Researcher: The surface this nanobody covers is a largely helical patch, mixing charged and hydrophobic side chains, on small ribosomal subunit protein bS18 from Lentisphaerota.

Target sequence: MAPPKKRRRVVRNTRPKVCRFCEDAIVYIDYRDNLLLRRFITEKGKIVPRRVTGTCPNHQKMLSRAIKRARSLSVVK

Starting nanobody: QLQLVESGGGLVQAGGSMRLSCAASRNIRYFPVGWHRQAPGKQRELVAKIDGDRTDYADSVKGRFTISRDNTKNTVYLQMNSLKVEDTAVYYCAAELPYRGEPYWGQGTQVTVSS

Modeller: Every structure and binding effect here, however plausible, is a prediction rather than a measurement. Numbering runs sequentially along each chain, with no antibody scheme.

Researcher: Do Tyr30Met in CDR1 and Pro98Gly in CDR3 together make this binder stickier?

Modeller: Yes, it is predicted to be stickier, and it becomes the current lead. Met30 keeps tyrosine's packing against target Arg20, Phe21, Asp24 and Leu36, though not its hydrogen bond to Asp24. Gly98 only grazes target Arg39, on which proline rested. The binder shifts, bringing its Leu97 against target Leu35 and its Arg100 into a salt bridge with target Glu43. Neither change can take the credit alone.

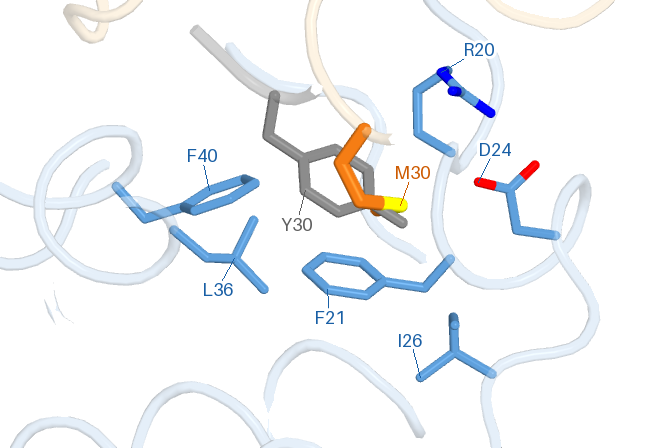
Tyr30Met, with the old side chain gray, the new one orange and target residues, including Arg20, Phe21, Asp24 and Leu36, blue. Only one of the repeated predictions is pictured each time, with dashes for its possible hydrogen bonds; the discussion ignores those that don't recur across predictions.

Researcher: I need a binder at least as good as the current lead. Does Met30Phe with Tyr99His, in CDR3, clear that bar?

Modeller: No, it is predicted to fall short. Phe30 reaches target Ile26 but leaves Arg20 and Phe21, and loses a backbone hydrogen bond to target Arg39. His99 keeps much of tyrosine's packing and a hydrogen bond to target Glu43. Either change could be responsible.

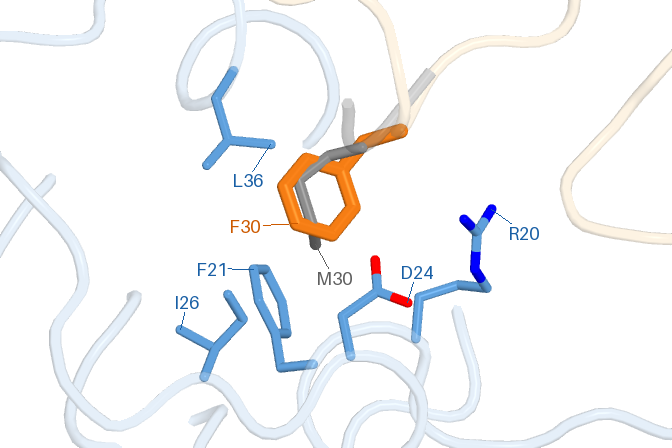
Met30Phe among target Arg20, Phe21, Asp24, Ile26 and Leu36.

Researcher: Any binding penalty from Tyr99Glu?

Modeller: Yes, a large predicted penalty. Tyr99 lies against target Thr42, Glu43 and Val48, whereas the variant cannot be placed reliably. Trading an aromatic ring for a negative charge near the target's glutamate is a plausible cause.

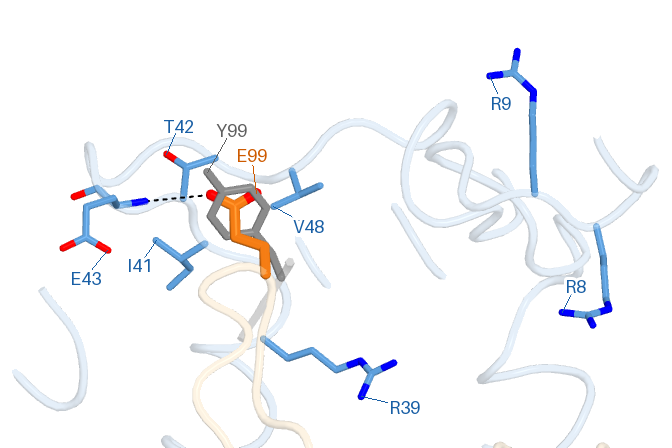
Tyr99Glu, with target residues including Thr42, Glu43 and Val48.

Researcher: Is Asn27Glu, in CDR1, worth synthesizing if my goal is tighter binding?

Modeller: Yes, likely worth it: predicted binding improves, and the change joins the current lead. Asn27 only brushes target Leu35, and Glu27 has no lasting contact. Elsewhere, binder Tyr99 gains a backbone hydrogen bond with target Arg38, while binder Arg26 loses its hydrogen bond to target Asn34. These contacts don't clearly explain the gain.

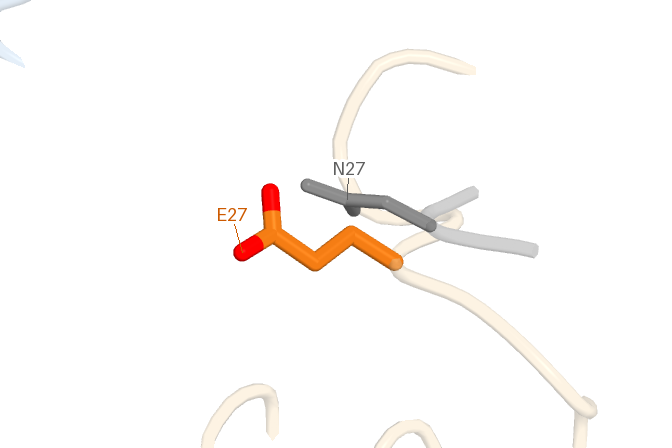
Asn27Glu, with no target residue near enough to draw.

Researcher: Briefly, what is the expected effect of Gly52Ile, in CDR2?

Modeller: It is expected to diminish binding greatly. Gly52 sits just within reach of target Arg20 and Glu23, and with isoleucine no dependable pose emerges. There may be too little room for a side chain.

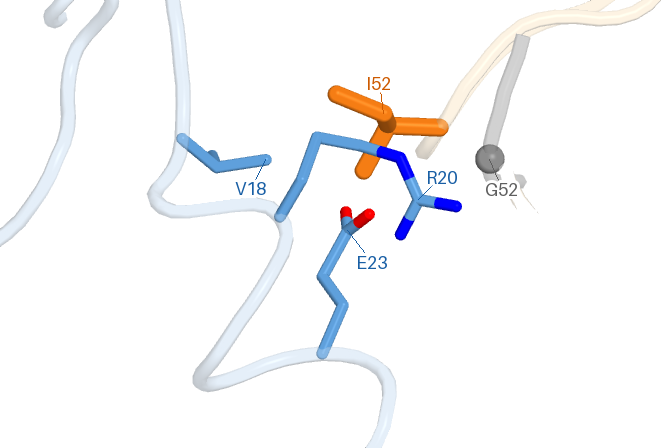
Gly52Ile laid onto the earlier pose, near target Val18, Arg20 and Glu23.

Researcher: Choose one label for Gly52Asn: beneficial, detrimental or neutral.

Modeller: Strongly detrimental, as modelled. Asn52 adds packing against target Arg20 and a hydrogen bond to Glu23, but binder Tyr99 loses its backbone bond with target Arg38. The new contacts may not repay the loss of glycine's small size or backbone freedom.

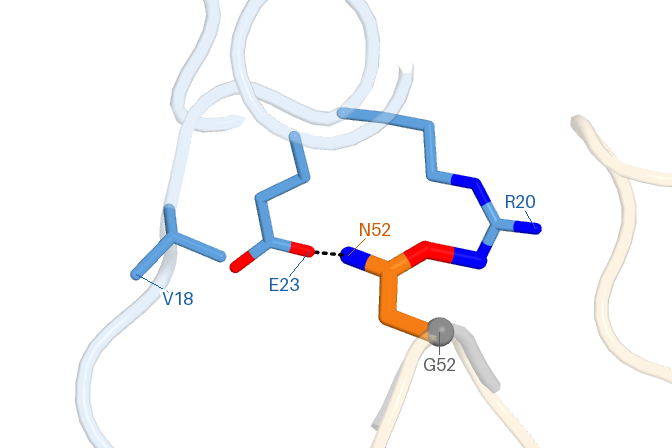
Gly52Asn near target Val18, Arg20 and Glu23, with the old binder laid onto the new pose.

Researcher: Does Gly98Trp make the binder stickier?

Modeller: No, it is predicted to be far less sticky. Gly98 skims target Arg38 and Arg39, while the tryptophan variant has no trustworthy placement. The bulky indole probably cannot fit so close to that helix.

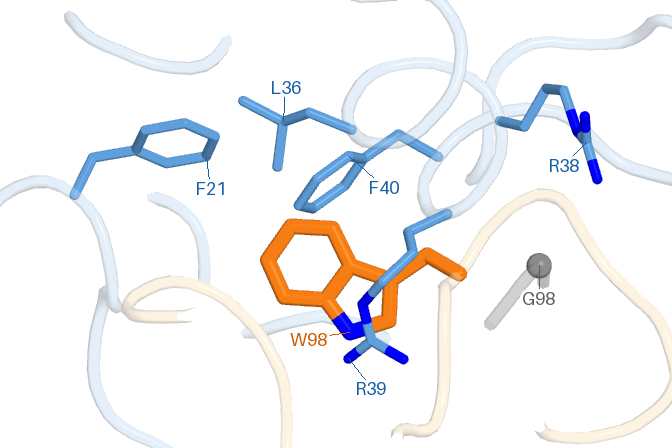
Gly98Trp laid onto the earlier pose, with target residues including Arg38, Arg39 and Phe40.

Researcher: Does Arg29Gly, in CDR1, at least match the current lead?

Modeller: No, its computed binding falls far short. Arg29 forms a salt bridge with target Asp24 and a backbone hydrogen bond to target Arg20, and without it the pose is uncertain. Glycine removes the charge pairing and may also loosen the loop.

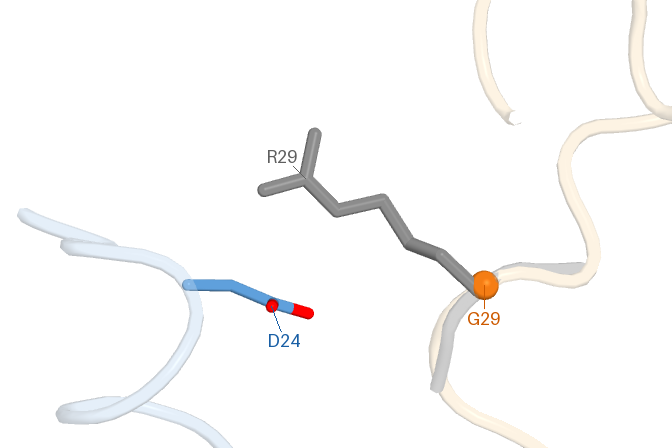
Arg29Gly laid onto the earlier pose, beside target Asp24.

Researcher: Any binding penalty from Arg100Tyr, in CDR3?

Modeller: None; it's a large predicted bonus, and this becomes the current lead. Arginine's salt bridge with target Glu43 gives way to a ring lying on target Thr42 and Val48. The binder shifts: its Gly98 gains a backbone hydrogen bond to target Arg39, and its Tyr99 leaves target Thr42 for Phe40 and Val52. Covering this hydrophobic surface with neighbouring rings seems worth more than the charge pair.

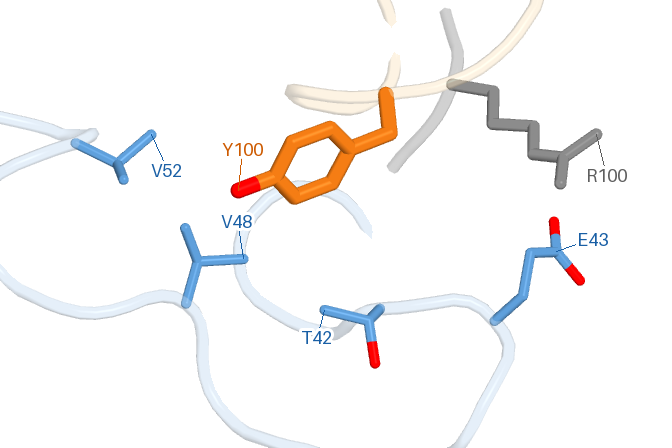
Arg100Tyr beside target Thr42, Glu43, Val48 and Val52.

Researcher: For tighter binding, is Tyr99His worth making without a second change?

Modeller: No, it is expected to bind much worse. Tyr99 now nestles among target Arg39, Phe40, Val52 and Thr53, whereas histidine only grazes Arg39 and Val48. The pose moves, and binder Gly98 loses its backbone bond. A smaller, more polar ring probably fills this site poorly.

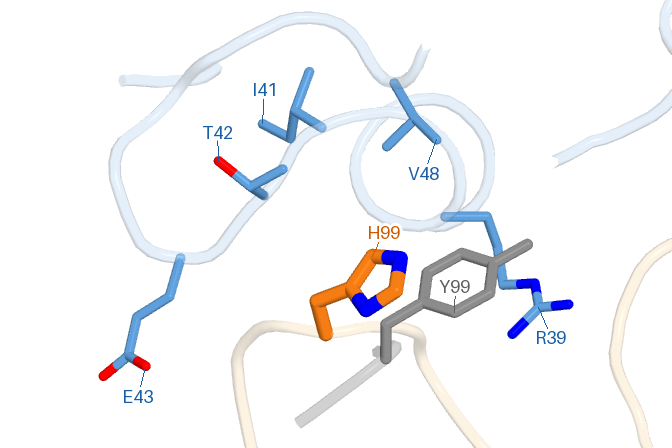
Tyr99His near target Arg39, Thr42 and Val48, with the old binder laid onto the new pose.

Researcher: What effect should I expect from Phe31Met, in CDR1, with Tyr99Phe?

Modeller: The pair is expected to diminish binding sharply. Met31 keeps phenylalanine's contacts with target Leu35 and Arg39 but misses Leu36. Phe99 touches the same residues as tyrosine. The cost could come from the lost leucine contact, the missing hydroxyl or both.

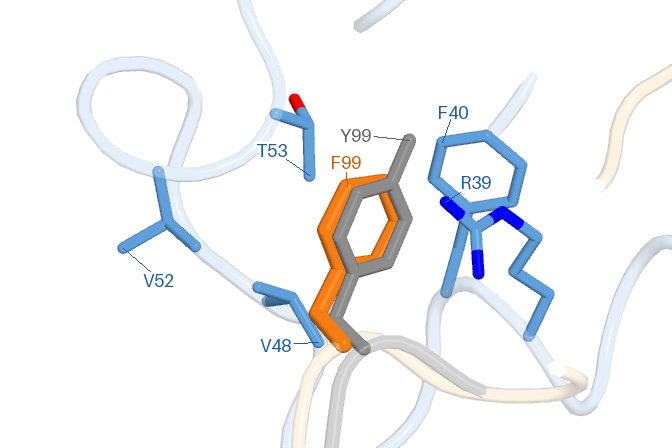
Tyr99Phe among target Arg39, Phe40, Val48, Val52 and Thr53.

Researcher: Is Phe31Leu beneficial, detrimental or neutral?

Modeller: Highly detrimental in the prediction. Like methionine, leucine reaches target Leu35 and Arg39 but not Leu36. The binder shifts, losing its Arg26 salt bridge to target Asp33 and its Leu97 contact with target Leu35. Hydrophobicity alone seems insufficient here without phenylalanine's reach and flat shape.

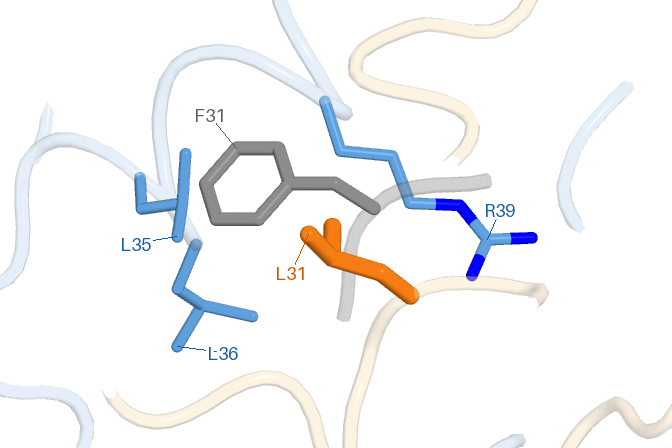
Phe31Leu beside target Leu35, Leu36 and Arg39.

Researcher: Is the binder stickier with Leu97Pro, in CDR3?

Modeller: No, far less sticky, as computed. Leucine rests on target Leu35, while proline merely brushes target Arg38 and Arg39. Neighbouring binder Gly98 also loses its backbone bond to Arg39, so proline may distort the loop as well as remove hydrophobic packing.

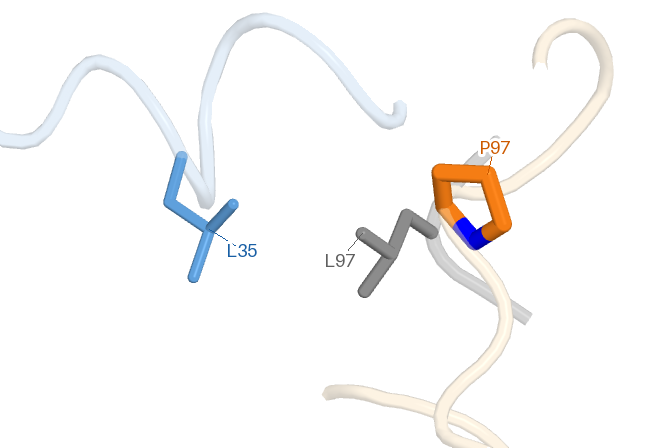
Leu97Pro beside target Leu35.

Researcher: With the current lead as the bar, does Thr55Asp, in CDR2, plus Tyr99Gln clear it?

Modeller: No, the prediction puts it far below. Position 55 has no stable target contact before or after. Gln99 loses all of tyrosine's packing, and binder Glu96 and Gly98 lose their backbone bonds to target Arg39. The missing ring is the likelier cause, though this round doesn't isolate it.

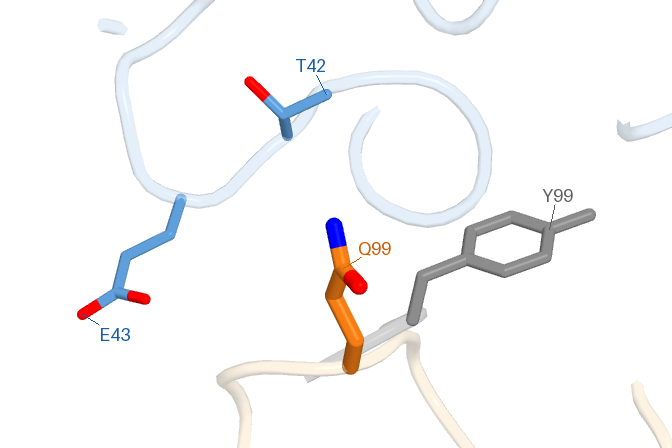
Tyr99Gln near target Thr42 and Glu43, with the old binder laid onto the new pose.

Researcher: Is there a penalty for Met30Tyr together with Asp53Thr, in CDR2?

Modeller: Yes, a heavy one is predicted. Tyr30 keeps target Leu36 and gains a backbone bond to Arg39, but loses methionine's packing against Arg20 and Phe21. Thr53 removes a negative charge near target Glu23, which might be expected to help. However, the binder shifts, parting its Arg26 from target Asp33 and its Phe31 from target Leu36. The two effects can't be separated.

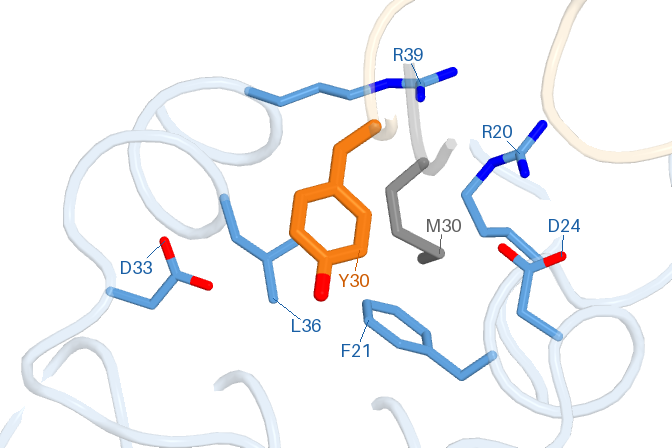
Met30Tyr, with target residues including Arg20, Phe21, Leu36 and Arg39.

Researcher: Would Met30Phe alone be worth synthesizing for tighter binding?

Modeller: No, its predicted binding is much worse. Phe30 keeps methionine's partners, target Arg20, Phe21 and Leu36, and adds Asp24 and Ile26, so the contacts don't explain the loss. Perhaps a flexible chain fits this spot better than a rigid ring.

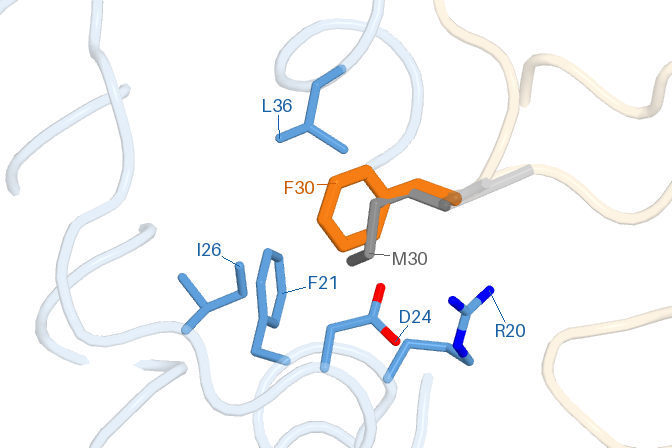
Met30Phe with target Arg20, Phe21, Asp24, Ile26 and Leu36.

Researcher: In short, what should Arg26Lys, in CDR1, do to binding?

Modeller: It is expected to diminish it. Lysine still lies against target Leu35 but loses the salt bridge to Asp33. The charge is the same, so arginine's longer reach and forked, hydrogen-bonding tip probably matter.

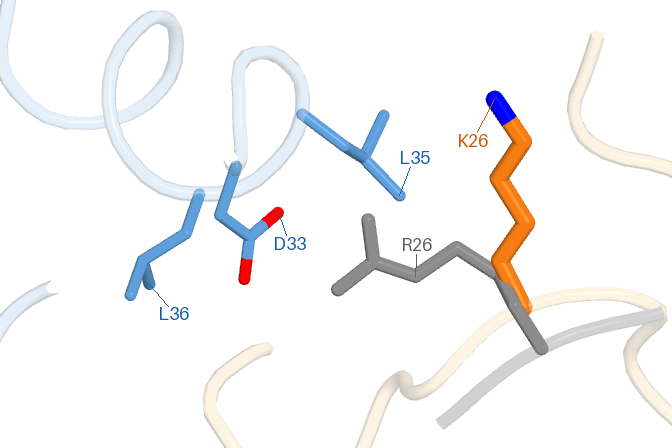
Arg26Lys beside target Asp33, Leu35 and Leu36.

Researcher: Which label fits Gly52Val: beneficial, detrimental or neutral?

Modeller: Detrimental, by a wide computed margin. Valine presses on target Arg20, which glycine hardly touches, but the pose shifts and binder Arg54 loses its salt bridge with target Glu23. Taken with isoleucine and asparagine, this suggests the loop needs glycine's compactness or flexibility.

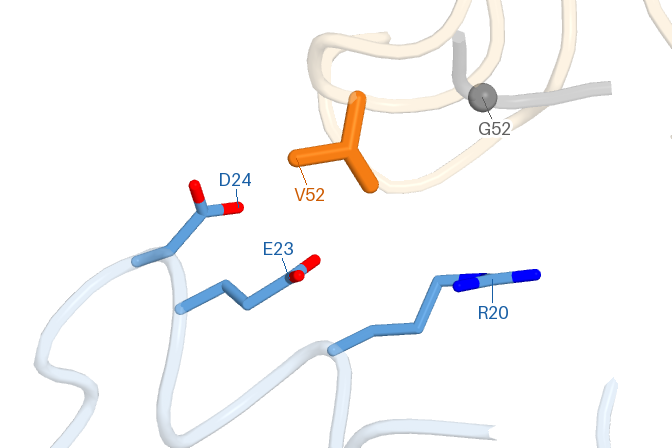
Gly52Val beside target Arg20, Glu23 and Asp24.

Researcher: Do Thr55Ala and Tyr100Met together make the binder stickier?

Modeller: No, it is modelled as much less sticky. Position 55 again has no lasting contact either way. Met100 gives up tyrosine's packing against target Thr42 and Val48 and only skims Glu43. The pose moves, costing the binder its Gly98 backbone bond and Arg54 salt bridge. Losing the ring probably matters, but Thr55Ala may contribute.

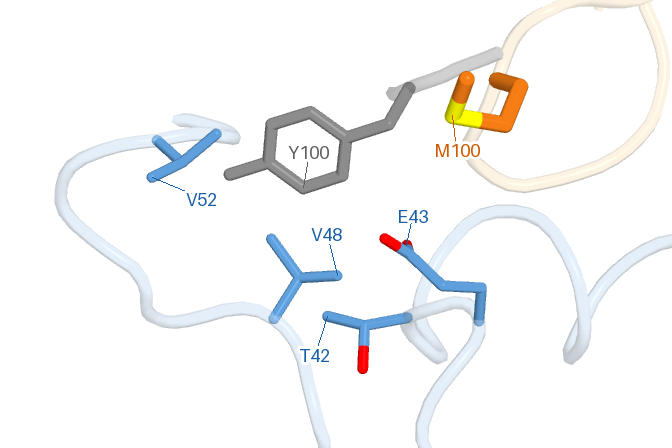
Tyr100Met near target Thr42, Glu43, Val48 and Val52.

Researcher: Which design ranks best overall?

Modeller: The one carrying Asn27Glu, Tyr30Met, Pro98Gly and Arg100Tyr. It is predicted to bind far better than the start, and its interface is modelled with confidence.

Its sequence: QLQLVESGGGLVQAGGSMRLSCAASREIRMFPVGWHRQAPGKQRELVAKIDGDRTDYADSVKGRFTISRDNTKNTVYLQMNSLKVEDTAVYYCAAELGYYGEPYWGQGTQVTVSS

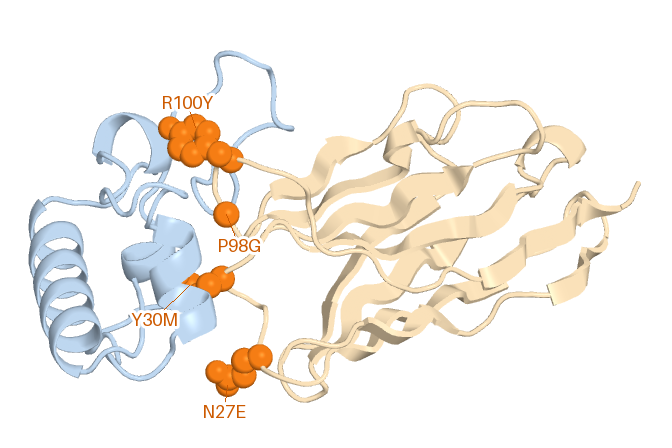
The whole final complex, with the target pale blue, the binder pale orange and side chains that differ from the start as orange spheres.

Researcher: So what does this target want from a binder?

Modeller: The predictions favor closely fitted hydrophobic packing from CDR1 and CDR3, supported by salt bridges. In CDR3, that means two tyrosines: Tyr99 against target Arg39, Phe40, Val52 and Thr53, and Tyr100 on target Thr42 and Val48. Beside them, binder Leu97 covers target Leu35, and the small Gly98 makes a backbone bond to target Arg39.

In CDR1, they favor flexible Met30 against target Arg20, Phe21 and Leu36, and aromatic Phe31 across target Leu35, Leu36 and Arg39. Binder Arg26 and Arg29 pair with target Asp33 and Asp24, respectively. Glutamate is preferred to asparagine at binder position 27, for no evident reason, and CDR2 does best with glycine at 52.

On the binder, the predictions argue against adding a side chain at 52, a ring at 30, proline at 97 or great bulk at 98. They also discourage replacing the rings at 31, 99 and 100, or either of those arginines. Extra contacts or similar chemistry alone do not ensure better predicted binding on this surface.